# Mutating a minibinder against a WYL domain-containing protein

The target is a WYL domain-containing protein from Eubacteriales.

Target sequence: MISSEIIKVLSDAIKLRKSVVLKYDRPGDNAKGERIGYPHALYVHTSTNNILFDLFQIQGDSSKPLVAGGDWRQFDVKYVTSIWIKGDIFNVQNGYN

Starting binder: NEEDEELDEEEIRRLMDELKNAKSPDEALEIFLKLLKKVGSGLVIIAPAPEPGSFYFQPVKNGGSDPLSPEKEKLLREIIQKFLKALEKLENQ

In silico complex, binder last:
Amino acid sequence: MISSEIIKVLSDAIKLRKSVVLKYDRPGDNAKGERIGYPHALYVHTSTNNILFDLFQIQGDSSKPLVAGGDWRQFDVKYVTSIWIKGDIFNVQNGYN
Amino acid sequence: NEEDEELDEEEIRRLMDELKNAKSPDEALEIFLKLLKKVGSGLVIIAPAPEPGSFYFQPVKNGGSDPLSPEKEKLLREIIQKFLKALEKLENQ
Repeated sequence: MISSEIIKVLSDAIKLRKSVVLKYDRPGDNAKGERIGYPHALYVHTSTNNILFDLFQIQGDSSKPLVAGGDWRQFDVKYVTSIWIKGDIFNVQNGYN
Repeated sequence: NEEDEELDEEEIRRLMDELKNAKSPDEALEIFLKLLKKVGSGLVIIAPAPEPGSFYFQPVKNGGSDPLSPEKEKLLREIIQKFLKALEKLENQ
């Protein structure tokens, strides 16, 4: 997928509060399998054109084991190889408002 | 008040028209990033707002934590909305 398509999926998921499934392939990161979570924010760094996003990851591959119930992860859009809205599973975090 | 840089309104308007008429998602993204730089935002945070259909965002001037002027904040909101609309339009073609 190209970065603009990834950003569109992320912004839709953030706006609609939907989970996503993604794969992430950063050099030095061995966790290349599917990850499932809730994207919460996009960060656009205009000086470098880096675009990052925060995901509360609840399932899937991870270089460090996930804590039960999930962990916060930050991803760079340029290393995302695939992403889609899961749509059929919606979990609201405790304390999320 | 003290160091709000003057907006280049003609160039911003031209870039907004180019964004509306972008022919690919990558072109739309390139124009979007140019627009953010012209408004003077070094970092833009986009998150869901409590209000329906809205984004909460916090533009940050050149890597600092200073808020932008209300005029620039309004313009950034329009830029973000137009960018997302352009991506949606291109997806449906």

Every structure and effect on binding described here comes from computation, not experiment.

## Design 1

Binder Leu33 rests against target Asn49. What would you anticipate for binding on mutating leucine 33 to arginine?

Prediction: A decline. No reliable complex emerges, perhaps because a long, charged side chain fits this helix position poorly.

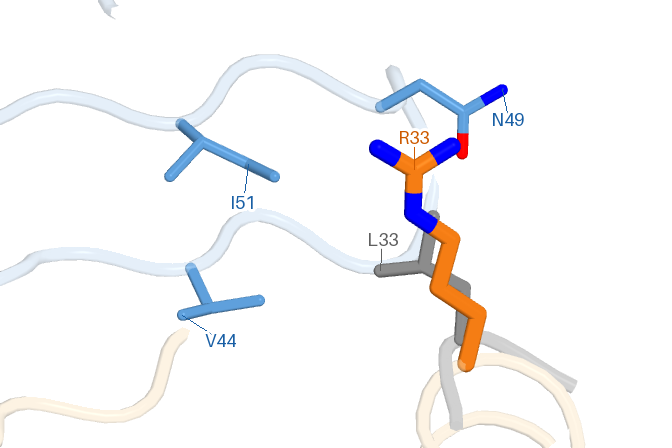
Leucine 33 (gray) to arginine (orange), with target Val44, Asn49 and Ile51 (blue). Each close-up shows one of several predicted models, with close polar atoms joined by dashes; a bond that most other predictions lack is treated as absent in the text.

## Design 2

Binder Glu88 grazes target Lys8. Does glutamate 88 to isoleucine compromise binding relative to the running best, still the starting binder?

Prediction: Yes, it does. The binder's placement becomes uncertain, possibly because an acid near the target's lysine is lost.

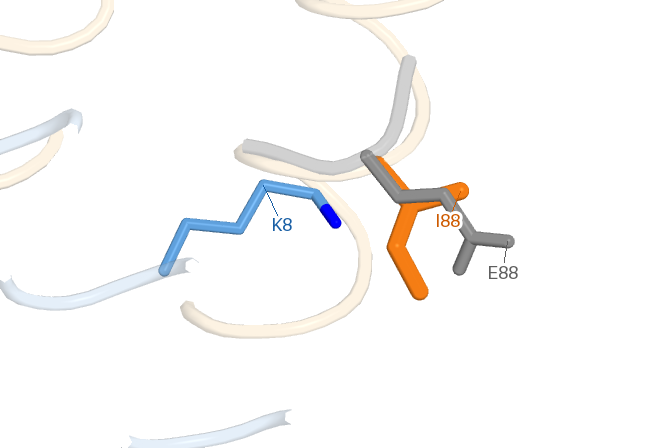
Glutamate 88 to isoleucine, with target Lys8.

## Design 3

Binder Tyr56 has no stable target contact, and Glu88 grazes target Lys8. How should tyrosine 56 to aspartate with glutamate 88 to aspartate rank against the running best?

Prediction: Above it, and both are kept. Asp88 forms a salt bridge with target Lys8, despite the target's like-charged Asp12 nearby. Binder Pro52 gains contact with target Arg17, and binder Phe55 with target Ser11. The shorter acid may fit better, though neither mutation is tested alone.

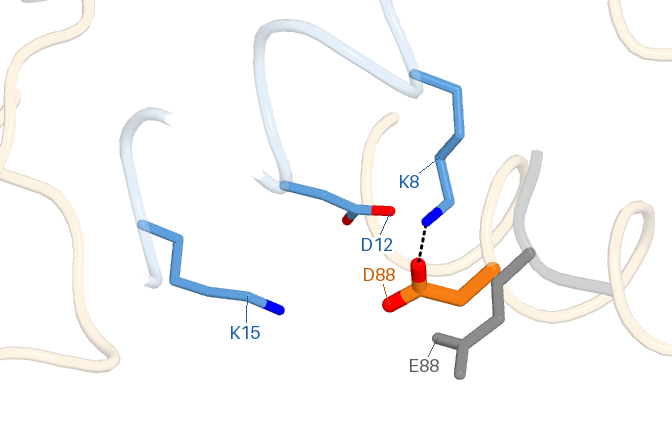
Glutamate 88 to aspartate, with target Lys8, Asp12 and Lys15.

## Design 4

Binder Pro25 skims target Ser4, Leu36 meets target Val44 and Thr46, Lys37 target Thr46, and Ile45 target Tyr43. Is combining proline 25 to threonine, leucine 36 to lysine, lysine 37 to tyrosine and isoleucine 45 to leucine harmful or helpful?

Prediction: Very harmful. No dependable binding mode remains. Placing a charge against the target's nonpolar Val44 is one possible cause.

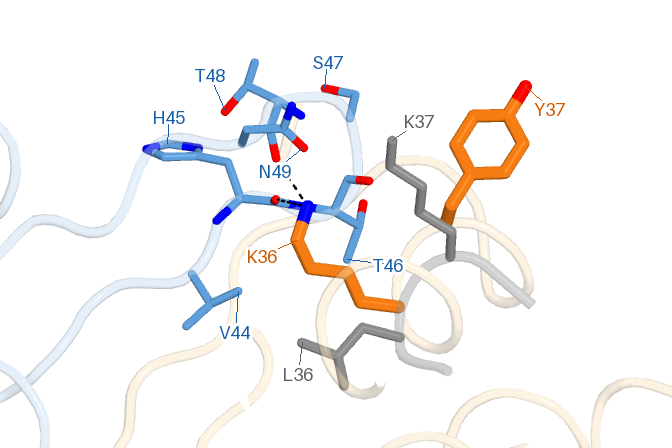
Leucine 36 to lysine and lysine 37 to tyrosine, with target Val44 and Thr46.

## Design 5

Binder Leu29 lies against target Ser3, Ser4 and Ile7, and Lys37 against target Thr46; Pro25 and Ser54 brush target Ser4 and Lys15, respectively. Would proline 25 to glycine, leucine 29 to arginine, lysine 37 to arginine and serine 54 to arginine raise or lower binding?

Prediction: Lower it sharply, most likely. The binder cannot be placed reliably. Arg29 may disrupt hydrophobic packing against target Ile7.

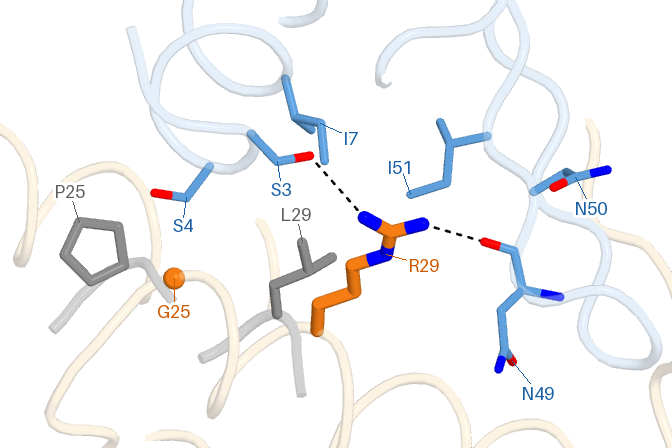
Leucine 29 to arginine and proline 25 to glycine, with target Ser3, Ser4 and Ile7.

## Design 6

Binder Pro25 skims target Ser4, and Leu36 meets target Val44 and Thr46. Binder Pro52 contacts target Arg17, which Glu51 only grazes. What would you anticipate from proline 25 to leucine, leucine 36 to tyrosine, glutamate 51 to lysine and proline 52 to glutamine?

Prediction: A decline. The complex is too uncertain to show why, though tyrosine may be too bulky at position 36.

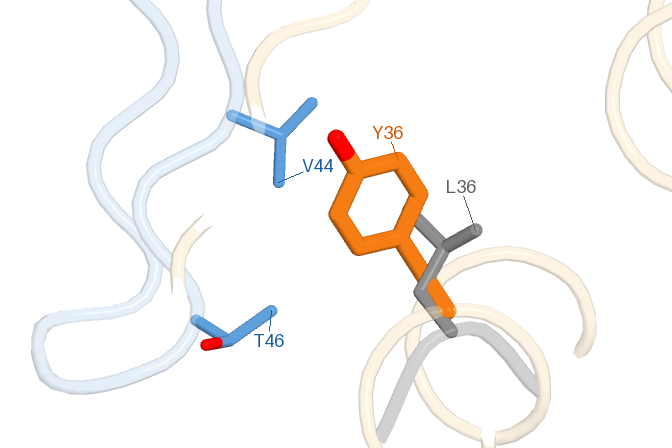
Leucine 36 to tyrosine, with target Val44 and Thr46.

## Design 7

Binder Pro50 hydrogen-bonds through its backbone to target Arg17, which Pro52 also touches; binder Glu3 and Val39 lack stable contacts. Do glutamate 3 to aspartate, valine 39 to alanine, proline 50 to glutamate and proline 52 to isoleucine compromise binding?

Prediction: Yes. Both contacts with target Arg17 disappear, and binder Phe55 leaves target Ser11 and Ile14, although binder Ile46 gains packing against target Leu42. The rigid prolines may have held their loop in shape.

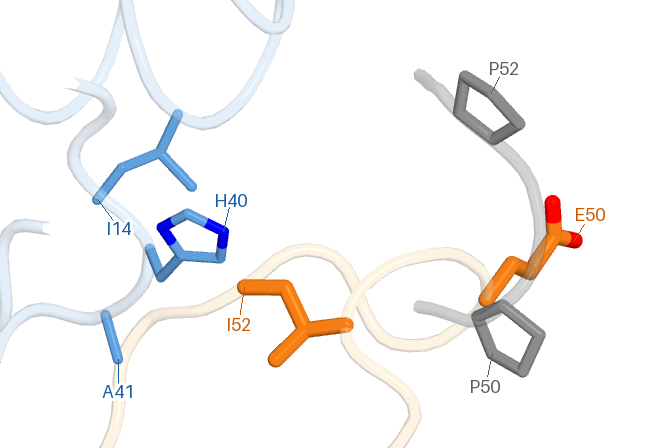
Proline 52 to isoleucine and proline 50 to glutamate, with target Ile14, His40 and Ala41 and the old binder overlaid on the new pose.

## Design 8

Binder Pro25 scarcely reaches target Ser4. How should proline 25 to leucine alone rank against the running best?

Prediction: Above it, and it is kept. Leu25 nestles against target Ser4, Glu5 and Lys8, probably covering more of that helix. Binder Leu33 gains target Ile51, and binder Leu87 trades packing against target Lys8 for a backbone hydrogen bond. The accompanying mutations in design 6 evidently masked this benefit.

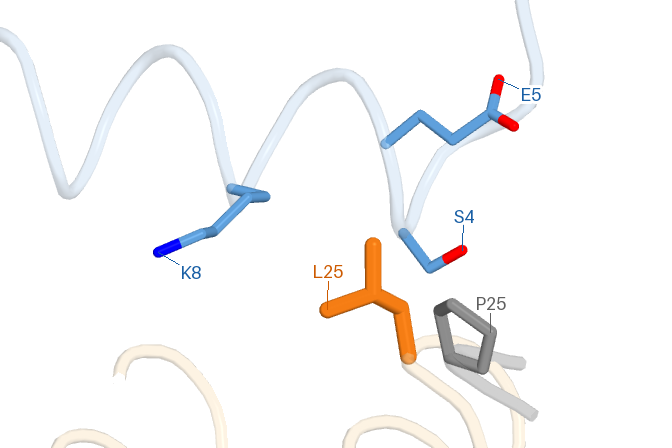
Proline 25 to leucine, with target Ser4, Glu5 and Lys8.

## Design 9

Binder Val44 pairs backbones with target Val44, which binder Phe32 brushes. Binder Glu51 grazes target Arg17, and Asp88 forms a salt bridge with target Lys15. Is combining phenylalanine 32 to methionine, valine 44 to arginine, glutamate 51 to glutamine and aspartate 88 to serine harmful or helpful?

Prediction: Very harmful, leaving no convincing complex. Arginine may disturb the strand pairing, and serine cannot form a salt bridge.

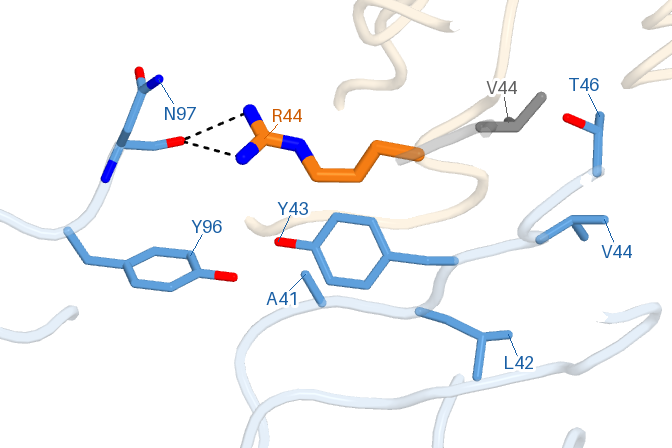
Binder valine 44 to arginine, with target Tyr43, Val44 and Thr46.

## Design 10

Binder Ile45 contacts target Tyr43, and Ala47 skims target Ile14, His40 and Ala41. Binder Glu91 forms a salt bridge with target Lys8 near target Asp12, while Glu2 has no stable contact. Would glutamate 2 to aspartate, isoleucine 45 to threonine, alanine 47 to threonine and glutamate 91 to alanine raise or lower binding?

Prediction: Raise it, most likely, and all four carry forward. The threonines keep the old contacts, while binder Ala91 and Leu87 pack against target Lys8. Relieving repulsion from target Asp12 may help offset the lost salt bridge and the loss of loop hydrogen bonds to target Lys15 and Arg17.

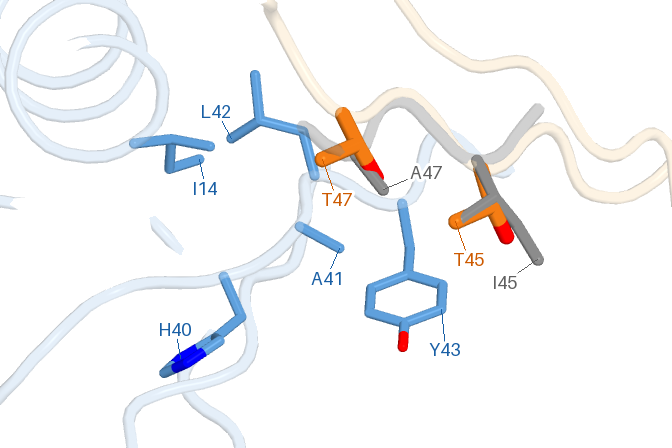
Isoleucine 45 to threonine and alanine 47 to threonine, with target Ile14, His40, Ala41 and Tyr43.

## Design 11

Binder Leu43 lies against target Tyr43 and His45, and binder Val44 pairs with target Val44. Binder Ala49 brushes target Lys15, and Ala91 contacts target Lys8. What would you anticipate from leucine 43 to glutamine, valine 44 to isoleucine, alanine 49 to valine and alanine 91 to proline?

Prediction: An improvement, and all four are kept. Gln43 adds a hydrogen bond to target His45, and Ile44 adds packing against target Thr46. Target Lys8 loses binder residue 91 and its salt bridge to binder Asp88, but gains binder Asn92. A closer fit along the strand plausibly contributes.

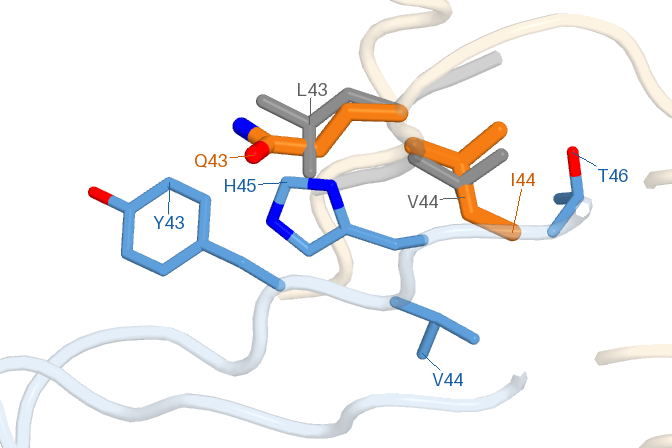
Valine 44 to isoleucine and leucine 43 to glutamine, with target Tyr43, His45 and Thr46.

## Design 12

Binder Leu25 covers target Ser4, Glu5 and Lys8, and Asp26 hydrogen-bonds to that serine. Binder Gly42 makes backbone hydrogen bonds with target Thr46, and Pro50 grazes target Lys15. Do leucine 25 to glutamate, aspartate 26 to tyrosine, glycine 42 to glutamate and proline 50 to leucine compromise binding?

Prediction: Yes, severely. No trustworthy arrangement emerges. Glu25 may repel target Glu5, and position 42 may need glycine's backbone freedom.

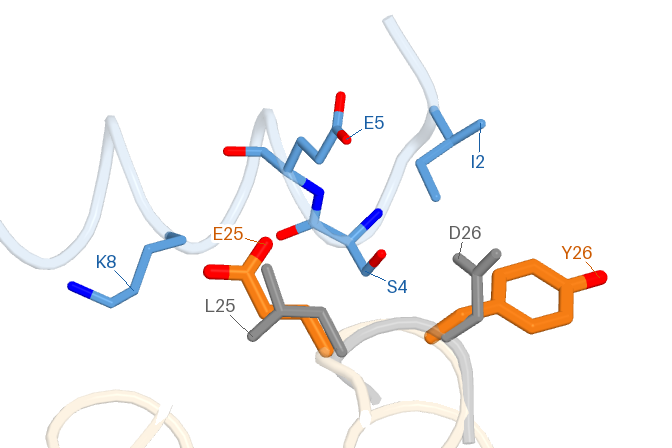
Leucine 25 to glutamate and aspartate 26 to tyrosine, with target Ser4, Glu5 and Lys8.

## Design 13

Binder Leu25 covers the target helix, Gln43 meets target Tyr43 and His45, Ile46 pairs with target Leu42, and Val49 brushes target Lys15. How should leucine 25 to glutamine, glutamine 43 to tyrosine, isoleucine 46 to valine and valine 49 to threonine together rank against the running best?

Prediction: Far below it, with the binder's position unresolved. Losing both leucine's packing and glutamine's hydrogen bond could explain this.

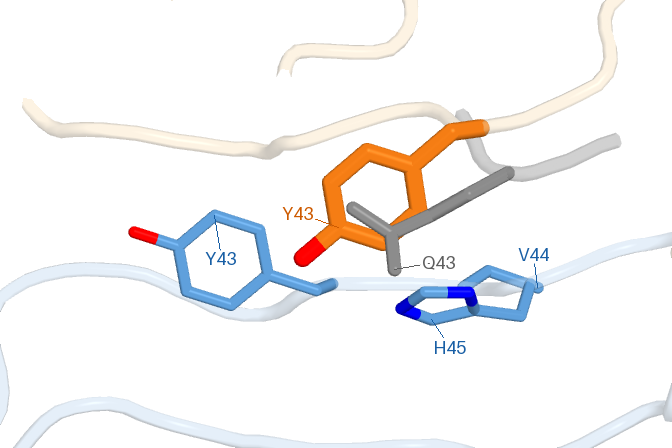
Binder glutamine 43 to tyrosine, with target Tyr43, Val44 and His45.

## Design 14

Binder Leu25 covers the target helix, Ile44 meets target Val44 and Thr46, Thr47 skims target Ala41, and Asp88 pairs with target Lys15. Is combining leucine 25 to histidine, isoleucine 44 to leucine, threonine 47 to isoleucine and aspartate 88 to glutamate harmful or helpful?

Prediction: Very harmful. Leu44 retains the contacts and Ile47 presses against target Ala41, but His25 keeps only target Lys8 and Glu88 loses the salt bridge. A looser hold on the target helix seems the likeliest cause.

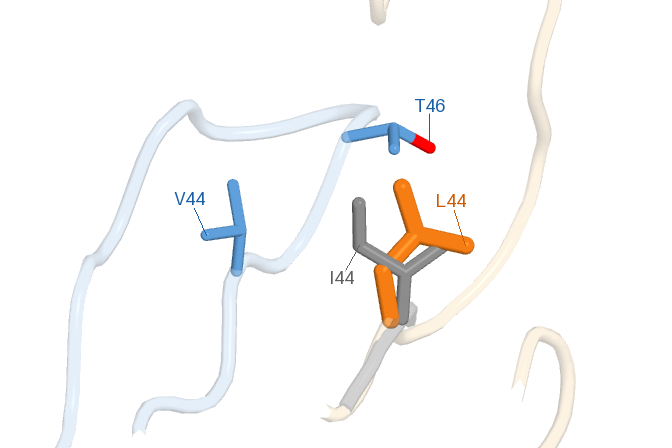
Isoleucine 44 to leucine, with target Val44 and Thr46.

## Design 15

Binder Phe83 sits against target Ile7. Would phenylalanine 83 to glutamate raise or lower binding?

Prediction: Lower it greatly, most likely. No credible complex forms, probably because a charged group replaces a large ring at a hydrophobic contact.

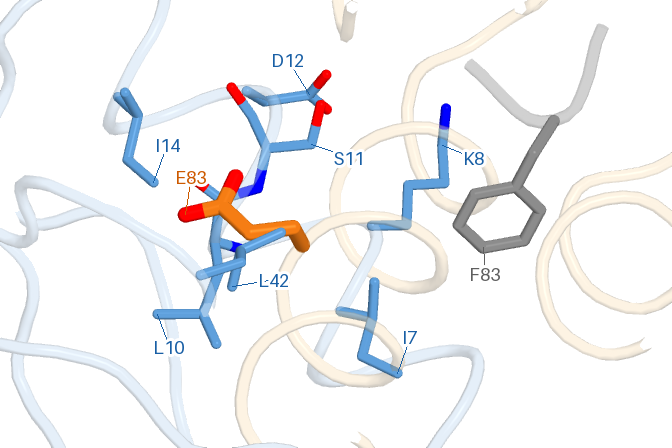
Phenylalanine 83 to glutamate, overlaid on the earlier pose, with target Ile7, Leu10 and Ser11.

## Design 16

Binder Leu36 contacts target Val44, and Gln43 target Tyr43 and His45; Thr47 and Gln93 graze target Ala41 and Glu5, respectively. What would you anticipate from leucine 36 to arginine, glutamine 43 to glutamate, threonine 47 to isoleucine and glutamine 93 to methionine?

Prediction: A steep decline. Arg36 reaches target Val44 and Thr46, but Glu43 loses target His45 and binder Ile44 loses target Thr46. Partly burying new charges along the strand may be costly.

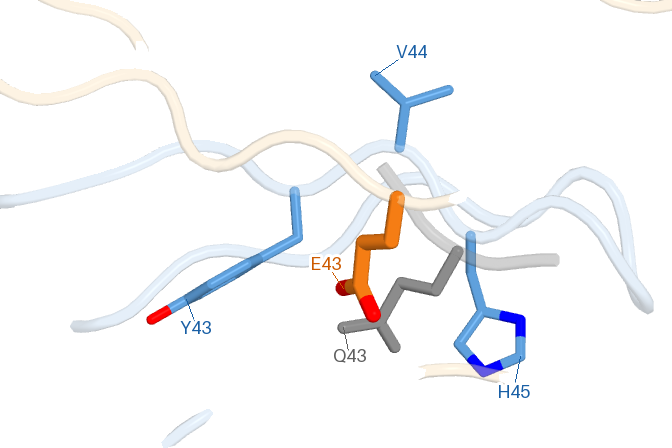
Glutamine 43 to glutamate, with target Tyr43, Val44 and His45.

## Design 17

Binder Thr45 rests against target Tyr43. Does threonine 45 to isoleucine compromise binding?

Prediction: No, it roughly matches the running best, which keeps Thr45. Ile45 touches the same ring, and binder Ser41 gains a backbone hydrogen bond to target Thr46. Either beta-branched side chain seems to suit this strand position.

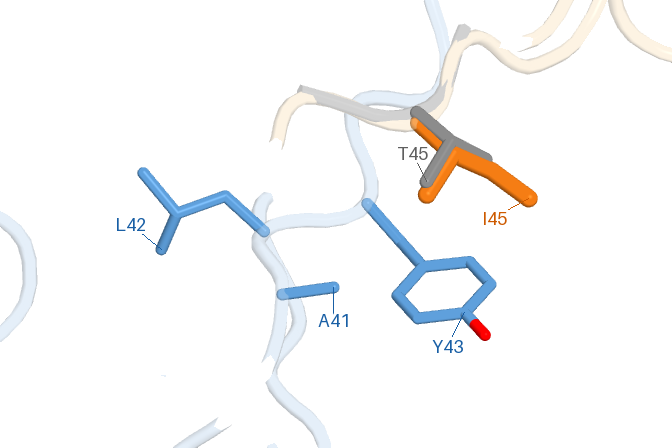
Threonine 45 to isoleucine, with target Ala41, Leu42 and Tyr43.

## Design 18

Binder Gln43 and Ile44 grip the target from Tyr43 to Thr46; Ser41 and Leu90 brush target Thr46 and Lys8, respectively. How should serine 41 to tyrosine, glutamine 43 to methionine, isoleucine 44 to alanine and leucine 90 to glutamine together rank against the running best?

Prediction: Far below it. Met43 touches target His45 without a hydrogen bond and loses target Tyr43. Ala44 keeps the backbone pairing but loses target Thr46, suggesting that the pairing needs side-chain support.

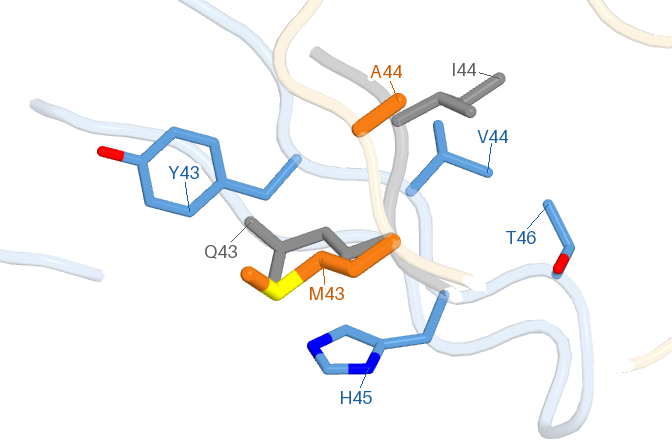
Glutamine 43 to methionine and isoleucine 44 to alanine, with target Tyr43, His45 and Thr46.

## Design 19

Binder Leu25 covers target Ser4, Glu5 and Lys8, and Phe83 meets target Ile7. Is leucine 25 to arginine with phenylalanine 83 to methionine harmful or helpful?

Prediction: Very harmful, with no clear binding mode. Arginine may repel target Lys8, and methionine may fill the ring's space poorly.

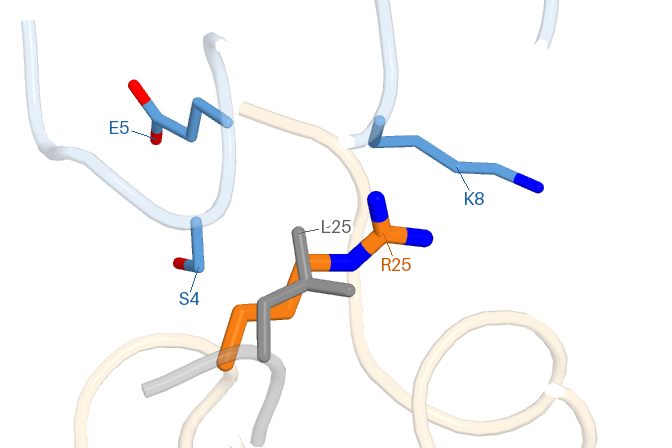
Leucine 25 to arginine, with target Ser4, Glu5 and Lys8.

## What this target wants

The overall best is design 11, which also carries mutations from designs 3, 8 and 10. It is predicted to bind far better than the starting binder, with a confidently modelled interface.

Final binder: NDEDEELDEEEIRRLMDELKNAKSLDEALEIFLKLLKKVGSGQITITPVPEPGSFDFQPVKNGGSDPLSPEKEKLLREIIQKFLKALDKLPNQ

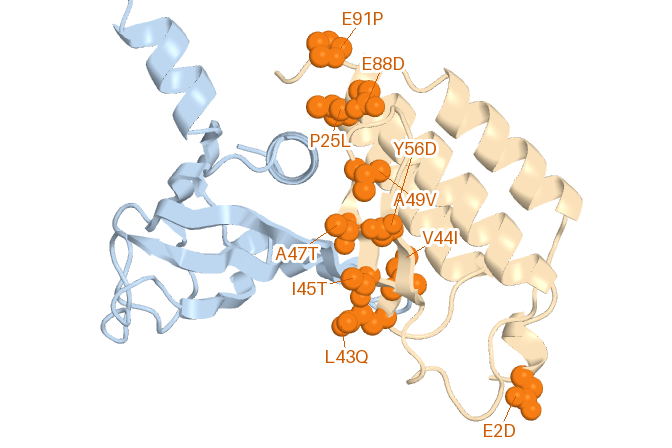
The final complex, with the target pale blue, the binder pale orange and side chains that differ from the start as orange spheres.

The predictions favor a binder that pairs with the target's strand, joining the backbones of binder Gly42, Ile44 and Ile46 to target Thr46, Val44 and Leu42. The preferred side chains are a neutral hydrogen-bonding glutamine at 43 and a branched hydrophobic isoleucine at 44, though these arrive together. Threonine and isoleucine serve about equally at 45.

They also favor nonpolar packing: binder Leu25, Leu29, Pro48, Phe83 and Leu87 along the target helix from Ser3 to Lys15, binder Leu33 against target Asn49 and Ile51, and binder Leu36 against target Val44. Short acids complete the modelled interface, with binder Asp26 at target Ser4 and binder Asp88 at target Lys15.

The predictions disfavor charges at the nonpolar positions, shown by single mutations at binder 33 and 83 and suggested by combinations at 25, 29, 36 and 44. They also argue against isoleucine at 88 and, more tentatively, against shrinking residue 44 or replacing the binder's loop prolines at 50 and 52.